# Reading a nanobody interface on an antirestriction protein

A histidine sits among the leucines, phenylalanine and charged side chains of a mostly helical site on our target, an antirestriction protein from an uncultured Hyphomonas species. The binder is a nanobody.

Target sequence: METSIITKTRVQEAERLGFLPRQAGADYLRFESLVFHIMDKASPDYSGGYWDFCSLSNGGFFIAPASDDRFTMHWDLNYFEGEMSAEAAGIAVCLLVLGNLSFESANPQHMAEKFYALREFAADHAEASAIFGFID

Starting nanobody: QVQLQESGGGLVQPGGSLRLSCAASGSITDDNVVGWYRQAPGKQREPVAISISEDRLLYAEPVKGRFTISRDNAQNKVYLQMNSLKPEDTAVYYCWLFRLATMTFSWGQGTQVTVSS

Folding the sequences together gives this model.
């Protein structure tokens, strides 16, 4: 059985404009707003700031705080408590939002495709247990 | 769930202004994201403006500098001030609200805005 390796590429500053509309589609502003909202509500350690944009070789994407700090993450809906790197927190929140929008969007197939592409990357992530615990 | 009712739409000349209002039947709190969508004839629904909180606002590129979203949590209302209106702004405008506690959206019925001479 072939095993494909999913690589991430950080989007350079010159290419950030247009990235979210291309990746999240017409609903990109709602995606962005929910990611920021949920991150703010989920982590007492988050106080805003710059976010890295990342594309994935399987067609997925995510965004994450540009930080070397670790974030305490709480989620009341499933009683999750844990600590994550900025990258893992970003992946977790993006998965939660993409999953939610796959039921709400006018193009649910697009959102579902992005959800599963990111989920595939997250499954082999070093912090997969925390990521999947947060979104469970 | 929460019911949303838009008002303030109508016919306006290019360059004019309108203020849309959205009344919610339940509480609007800082755990709610609220916003406006619009849909023009023959086009997909598109986001216009989003209030994550009273001070954290996002705007779609075509409306930046012309439209202002605001909210009044005490009165359970959301507003969209639309200035320098253009024919391209003609659409049905929908209010929406996201509740974090249930991860669910509520939508209004829409109000027509027509920008024409």
């Amino acid at each position: 059985m072939e095993t494909s390796i999913i690589t991430k590429t950080r989007v350079q500053e010159a290419e950030r404009l247009g990235f979210l509309p291309r990746q999240a589609g017409a609903d990109y502003l709602r995606f962005e707003s929910l990611v920021f909202h949920i991150m703010d509500k989920a982590s007492p350690d988050y106080s805003g700031g710059y976010w890295d944009f990342c594309s994935l070789s399987n067609g997925g994407f995510f965004i994450a705080p540009a930080s070397d700090d670790r974030f305490t993450m709480h989620w009341d809906l499933n009683y999750f408590e844990g600590e994550m790197s900025a990258e893992a927190a970003g992946i977790a929140v993006c998965l939660l939002v993409l999953g939610n929008l796959s039921f709400e969007s006018a193009n649910p197939q697009h959102m579902a495709e992005k959800f599963y592409a990111l989920r595939e990357f997250a499954a082999d992530h070093a912090e997969a247990s925390a990521i999947f615990g947060f979104i469970d | 769930q929460v019911q949303l009712q838009e008002s303030g739409g109508g016919l306006v000349q290019p360059g004019g202004s309108l203020r849309l209002s959205c009344a919610a039947s339940g509480s609007i709190t800082d755990d709610n994201v609220v916003g406006w969508y619009r849909q023009a004839p023959g086009k997909q629904r598109e986001p216009v403006a989003i209030s994550i909180s009273e001070d954290r606002l996002l705007y779609a590129e075509p409306v930046k500098g012309r439209f202002t979203i605001s909210r009044d949590n005490a009165q359970n209302k959301v507003y969209l001030q639309m200035n320098s209106l253009k024919p391209e702004d003609t659409a049905v405008y929908y209010c929406w609200l996201f509740r974090l506690a249930t991860m669910t959206f509520s939508w209004g019925q829409g109000t027509q805005v027509t920008v024409s001479s």

Residues are numbered sequentially along each chain, without an antibody numbering scheme. All structures and effects on binding here are a model's predictions, not measurements. Each design mutates the reference, meaning the best design so far, and is compared with it.

## 1. D31W

Q: Binder D31, in CDR1, forms a salt bridge with target K41 and a backbone hydrogen bond to target H37. Is D31W predicted to compromise binding?

A: No, predicted binding is about the same, and the reference stays. Tryptophan gives up both bonds but rests against K41, while binder L100 reaches target H37. The new packing may offset the loss.

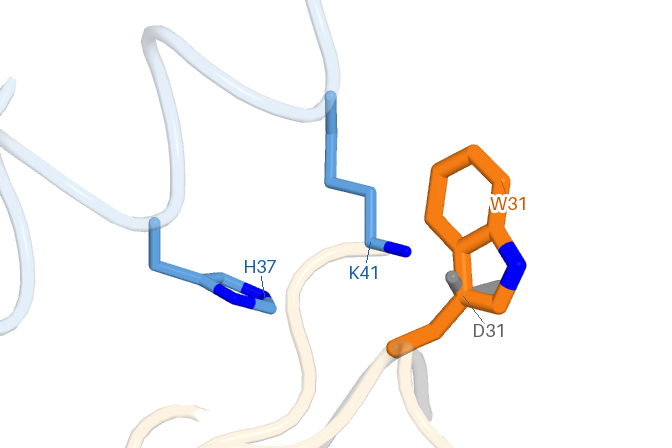
D31W beside target H37 and K41, with the old side chain gray, the new one orange and target residues blue. Here and below, any dashes link polar atoms that lie close in one sampled model; the description keeps to bonds found in a majority of the models.

## 2. R56I

Q: Binder R56, in CDR2, lies against target F36. What would you expect R56I to do to binding, if anything?

A: Probably weaken it. Isoleucine finds no lasting contact, perhaps because it is too short to reach the ring.

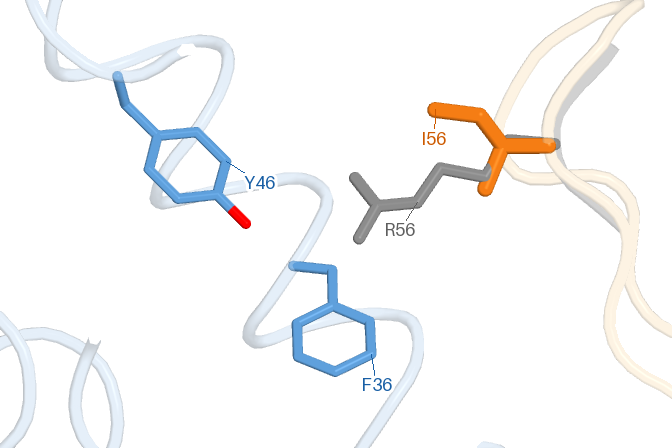
R56I with target F36 and Y46.

## 3. N32R

Q: Binder N32, in CDR1, only grazes target H37. Is N32R predicted to be beneficial, detrimental or neutral?

A: Detrimental. Arginine gets no better hold on H37, and neighboring binder D31 loses its salt bridge to target K41. The added positive charge may disturb that pairing.

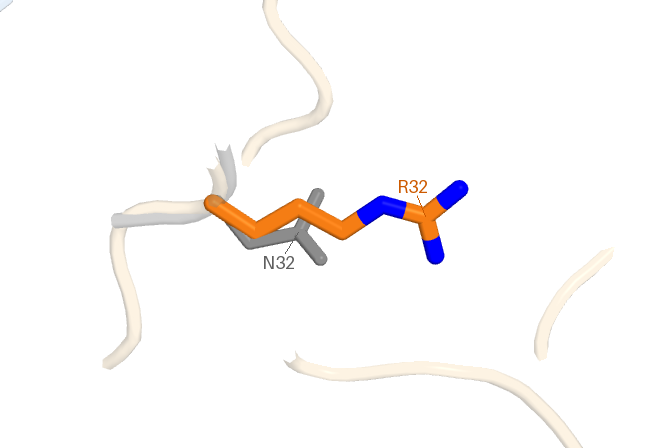
N32R, with no target residue near enough to draw.

## 4. F105I

Q: Binder F105, in CDR3, packs against target R30, L34, L101 and E104. Does F105I compromise predicted binding?

A: Yes, severely. Isoleucine keeps R30 and E104 but loses both leucines, so it probably fills the space poorly without offering a polar bond in exchange.

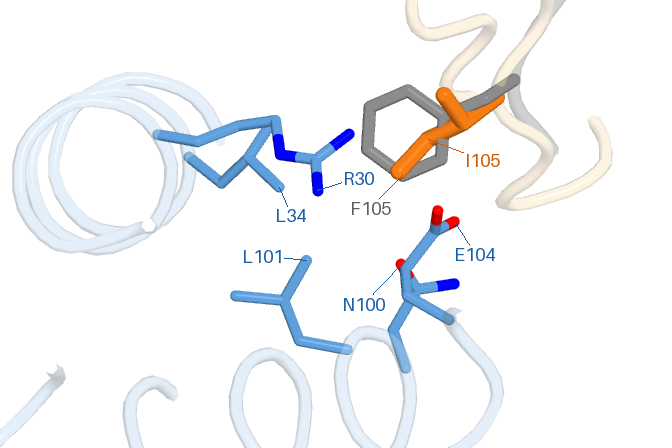
F105I among target R30, L34, L101 and E104.

## 5. F105M

Q: What would you expect from F105M, which replaces the same ring with a flexible chain?

A: Probably weaker binding, though the drop is smaller than with isoleucine. Methionine retains target R30, L101 and E104 but misses L34, and binder Y37 gains contacts with target D27 and R30. Its longer reach may soften the loss.

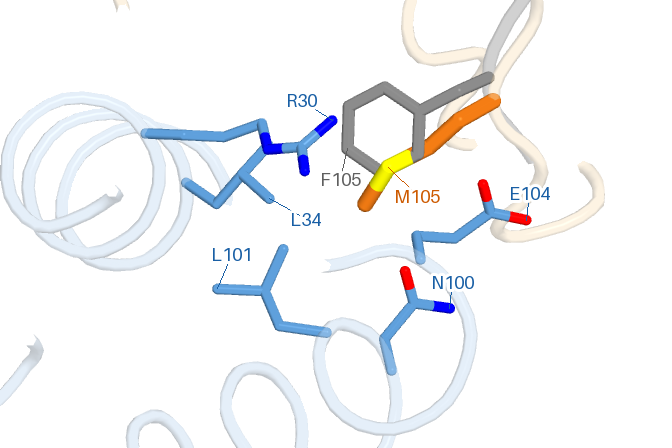
F105M among target R30, L34, L101 and E104.

## 6. F98W

Q: Binder F98, in CDR3, touches target L34. Choose a label for the predicted effect of F98W: beneficial, detrimental or neutral.

A: Beneficial, and this design becomes the reference. Tryptophan keeps L34, extends to target H37 and I38, and hydrogen-bonds to target N100. The larger ring likely fills spare room while its NH finds a polar partner. A backbone hydrogen bond to H37 also passes from binder D31 to binder I52.

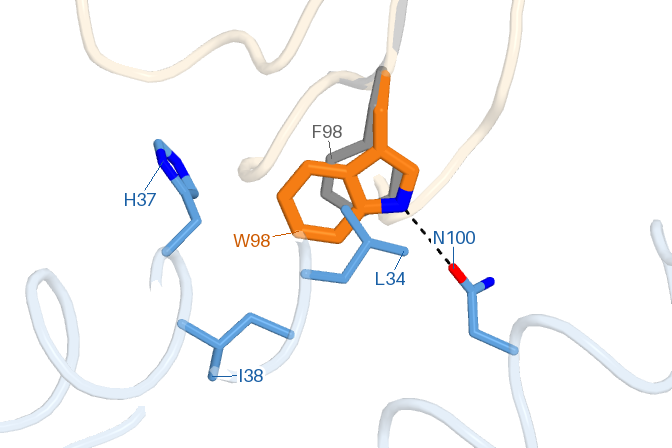
F98W with target L34, H37, I38 and N100.

## 7. A101D

Q: Binder A101, in CDR3, just brushes target L77. Tell me if A101D compromises predicted binding.

A: No, it is essentially intact, and the reference stays. Aspartate hardly meets L77 either, so its charge may remain in solvent.

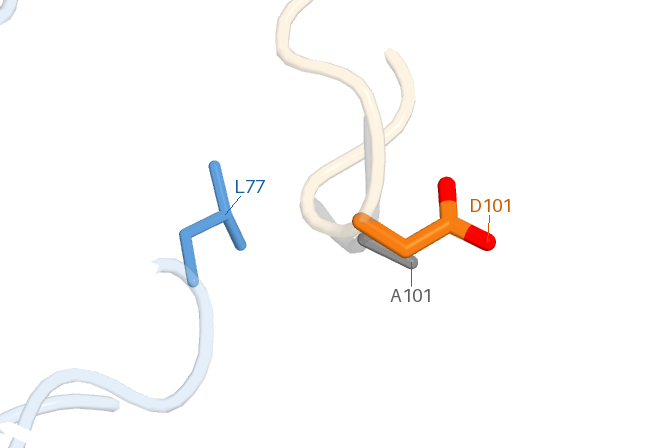
A101D near target L77.

## 8. I50K

Q: Binder I50, in CDR2, sits against target L29, R30 and S33. What would you expect I50K to do to binding?

A: Probably weaken it greatly. The model cannot place this nanobody with confidence. A plausible cause is that lysine brings positive charge into a packed spot beside R30.

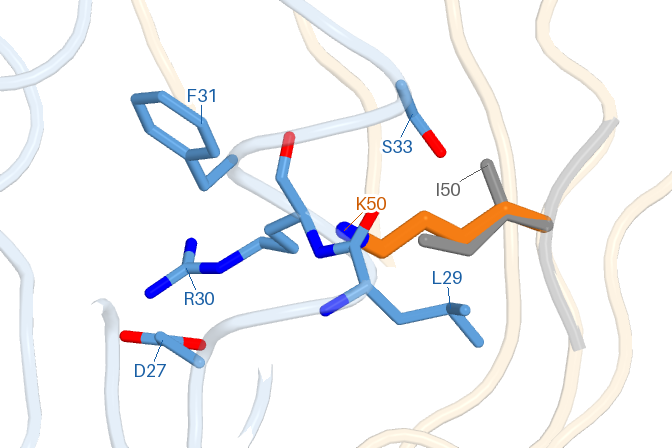
I50K laid onto the earlier design's pose, with target L29, R30 and S33.

## 9. Y59L

Q: Binder Y59, in CDR2, makes only glancing contact with target L29. Is Y59L predicted to be beneficial, detrimental or neutral?

A: Neutral, so Y59 stays. Leucine is just as peripheral, suggesting that this side chain contributes little to the interface.

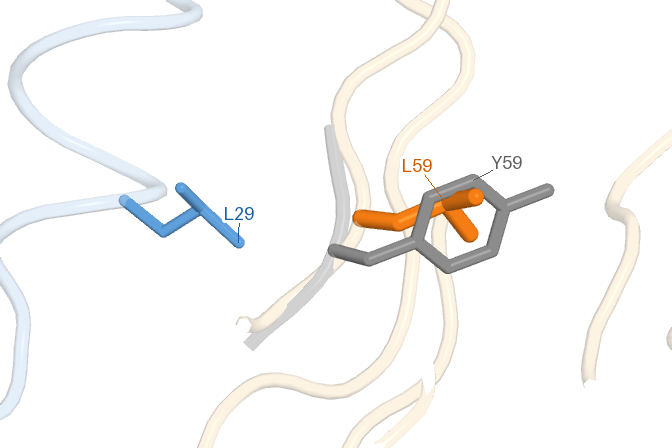
Y59L near target L29.

## 10. A101M

Q: Back at binder A101, on the fringe of target L77, does A101M compromise predicted binding?

A: Yes. Despite its length, methionine still only skims L77. The contacts do not explain why it fares worse than alanine or aspartate.

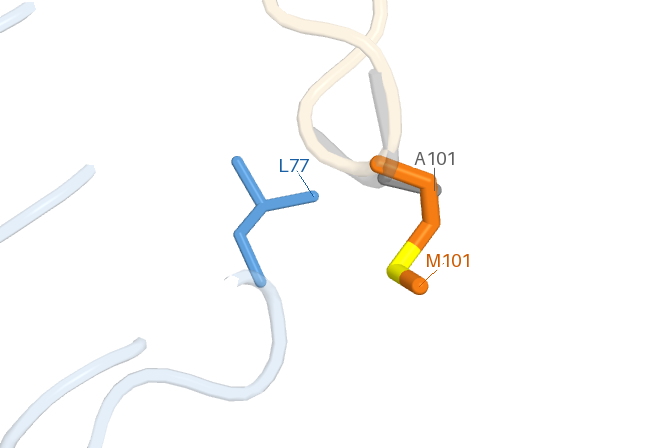
A101M near target L77.

## 11. D30Y

Q: Binder D30, in CDR1, makes a backbone hydrogen bond to target K41. What would you expect D30Y to do to binding?

A: Probably weaken it sharply. Tyrosine packs against K41 and binder D31 regains its bond to target H37, but the hydrogen bond to K41 disappears. Removing a negative charge near the lysine, or shifting the loop, may be the cost.

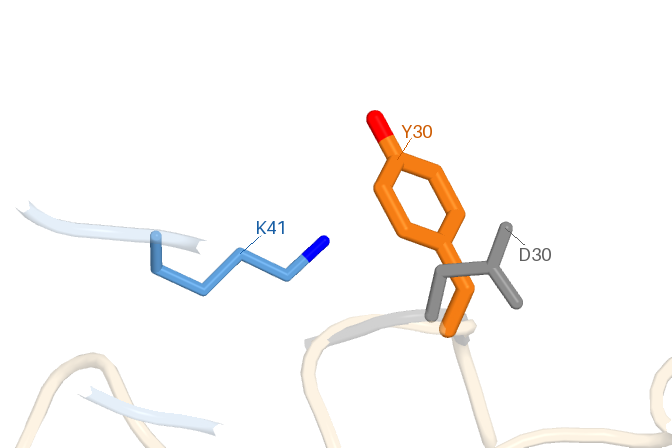
D30Y beside target K41.

## 12. F105N

Q: Binder F105 still contacts target R30, L34, L101 and E104, now with W98 in the binder. Choose a label for the predicted effect of F105N: beneficial, detrimental or neutral.

A: Beneficial, and the new reference carries F98W+F105N. Asparagine keeps only E104, but now hydrogen-bonds to it. Binder framework residue Q44 also packs against target A106 and bonds to its backbone.

These polar bonds may more than repay the lost packing, an exchange that isoleucine and methionine could not offer. Those two were tested before F98W, however, so the comparison is imperfect.

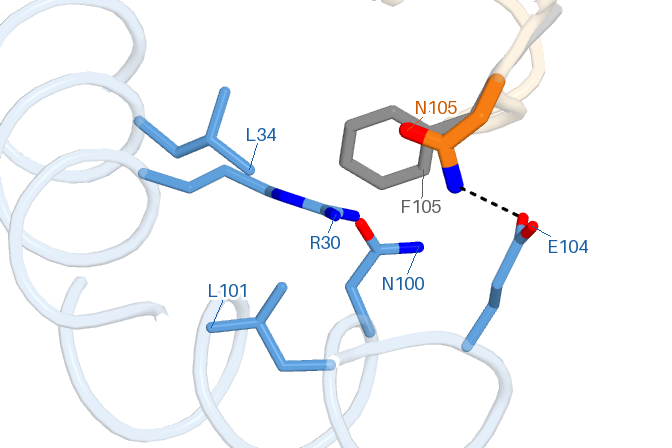
F105N among target R30, L34, L101 and E104.

## 13. R56H

Q: Binder R56 still rests on target F36. Tell me if R56H compromises predicted binding.

A: Yes, it does. Histidine keeps the F36 contact and binder N105 gains a hydrogen bond to target R30, but binder Q44 lets go of target A106. Touching F36 seems insufficient, and arginine's length or charge may matter too.

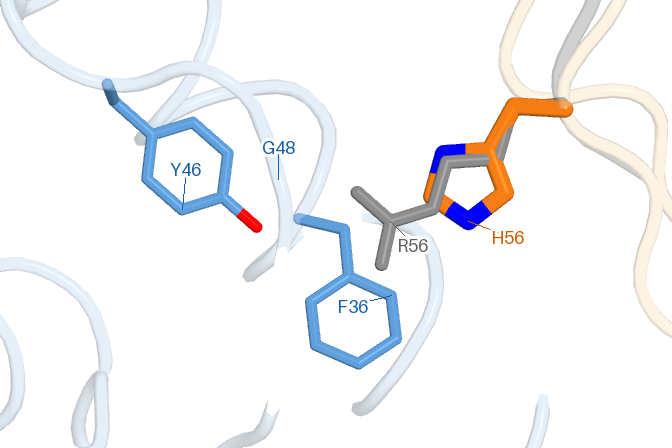
R56H with target F36, Y46 and G48.

## 14. N105K

Q: Binder N105 packs against and hydrogen-bonds to target E104. What would you expect N105K to do to binding?

A: Probably weaken it greatly, and no reliable binding arrangement emerges. Lysine could in principle pair with E104, but it is long, and nearby target R30 may repel it.

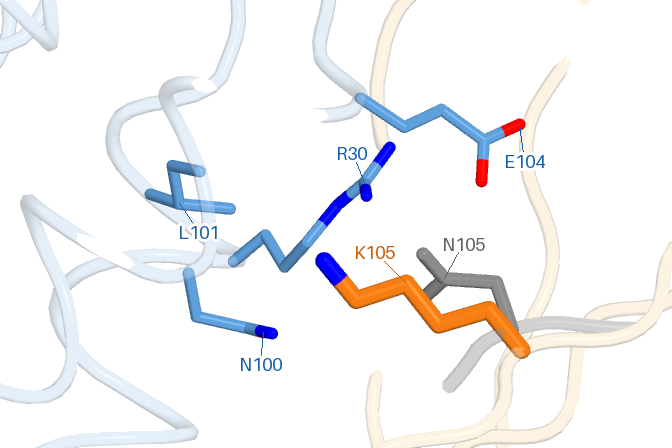
N105K laid onto the earlier design's pose, with target R30, N100, L101 and E104.

## 15. W98T

Q: Binder W98 covers target L34, H37 and I38 and hydrogen-bonds to target N100. Is W98T predicted to be beneficial, detrimental or neutral?

A: Strongly detrimental, with the nanobody's placement left uncertain. Threonine is presumably too small to span this patch, consistent with tryptophan outdoing phenylalanine here.

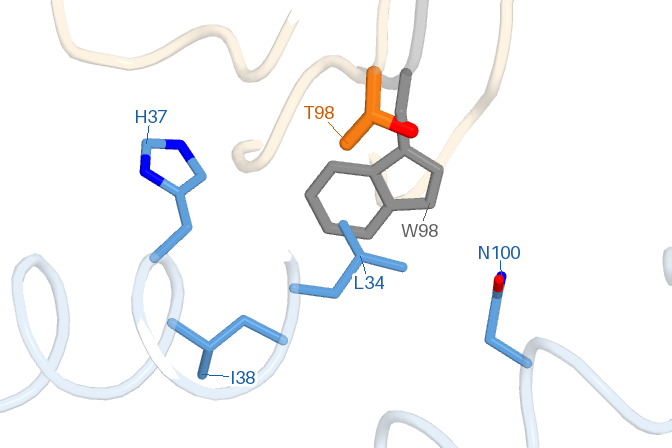
W98T with target L34, H37, I38 and N100.

## 16. R56T

Q: Does R56T, at the binder position facing target F36, compromise predicted binding?

A: Yes, severely. Threonine holds no steady contact. Other contacts shift, including the loss of hydrogen bonds from binder D30 to target K41 and from binder Y37 to target R30. The short side chain may let the whole interface settle differently.

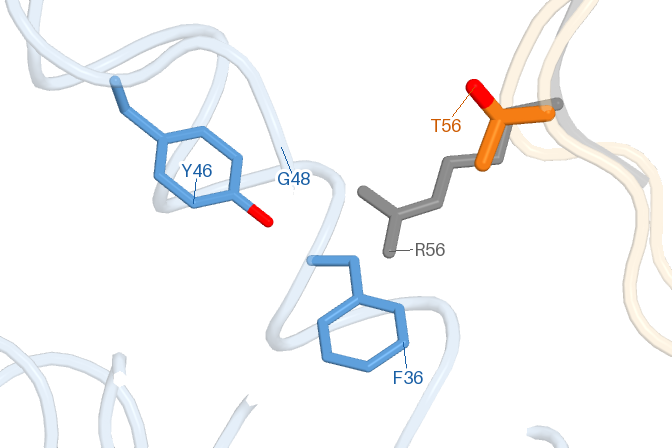
R56T with target F36, Y46 and G48.

## What this target wants

The best design is F98W+F105N. It is predicted to bind far better than the starting nanobody, with a confidently modelled interface.

Final nanobody: QVQLQESGGGLVQPGGSLRLSCAASGSITDDNVVGWYRQAPGKQREPVAISISEDRLLYAEPVKGRFTISRDNAQNKVYLQMNSLKPEDTAVYYCWLWRLATMTNSWGQGTQVTVSS

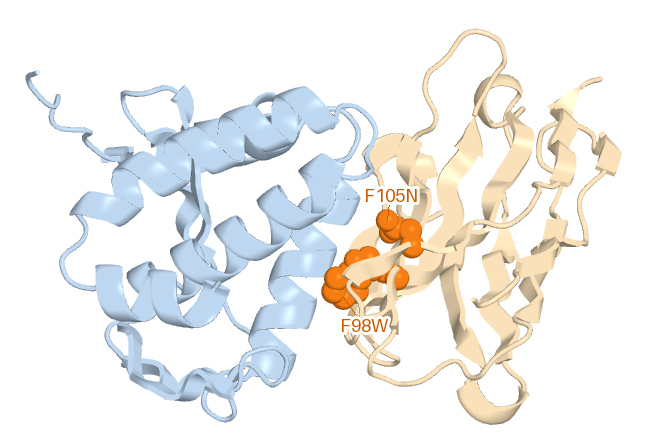
The final complex, with the target pale blue, the binder pale orange and the side chains that differ from the start as orange spheres.

In CDR3, the predictions favor tryptophan at binder position 98, covering target L34, H37 and I38 and bonding to target N100. Alongside it, they favor a small, neutral hydrogen-bond donor, asparagine, at binder 105 facing target E104.

In CDR2, they favor keeping hydrophobic I50 against target L29, R30 and S33, and the long R56 against target F36. In CDR1, they favor keeping D30 near target K41, while binder 31 tolerates either a salt bridge or aromatic packing with that lysine. Binder 59 and 101 are peripheral, and the mutations tried there bring no predicted gain.

The predictions argue against positive charge at binder 32, 50 or 105, a small residue at 98, shorter replacements for R56, tyrosine at 30, methionine at 101, and aliphatic substitutes for the ring at 105.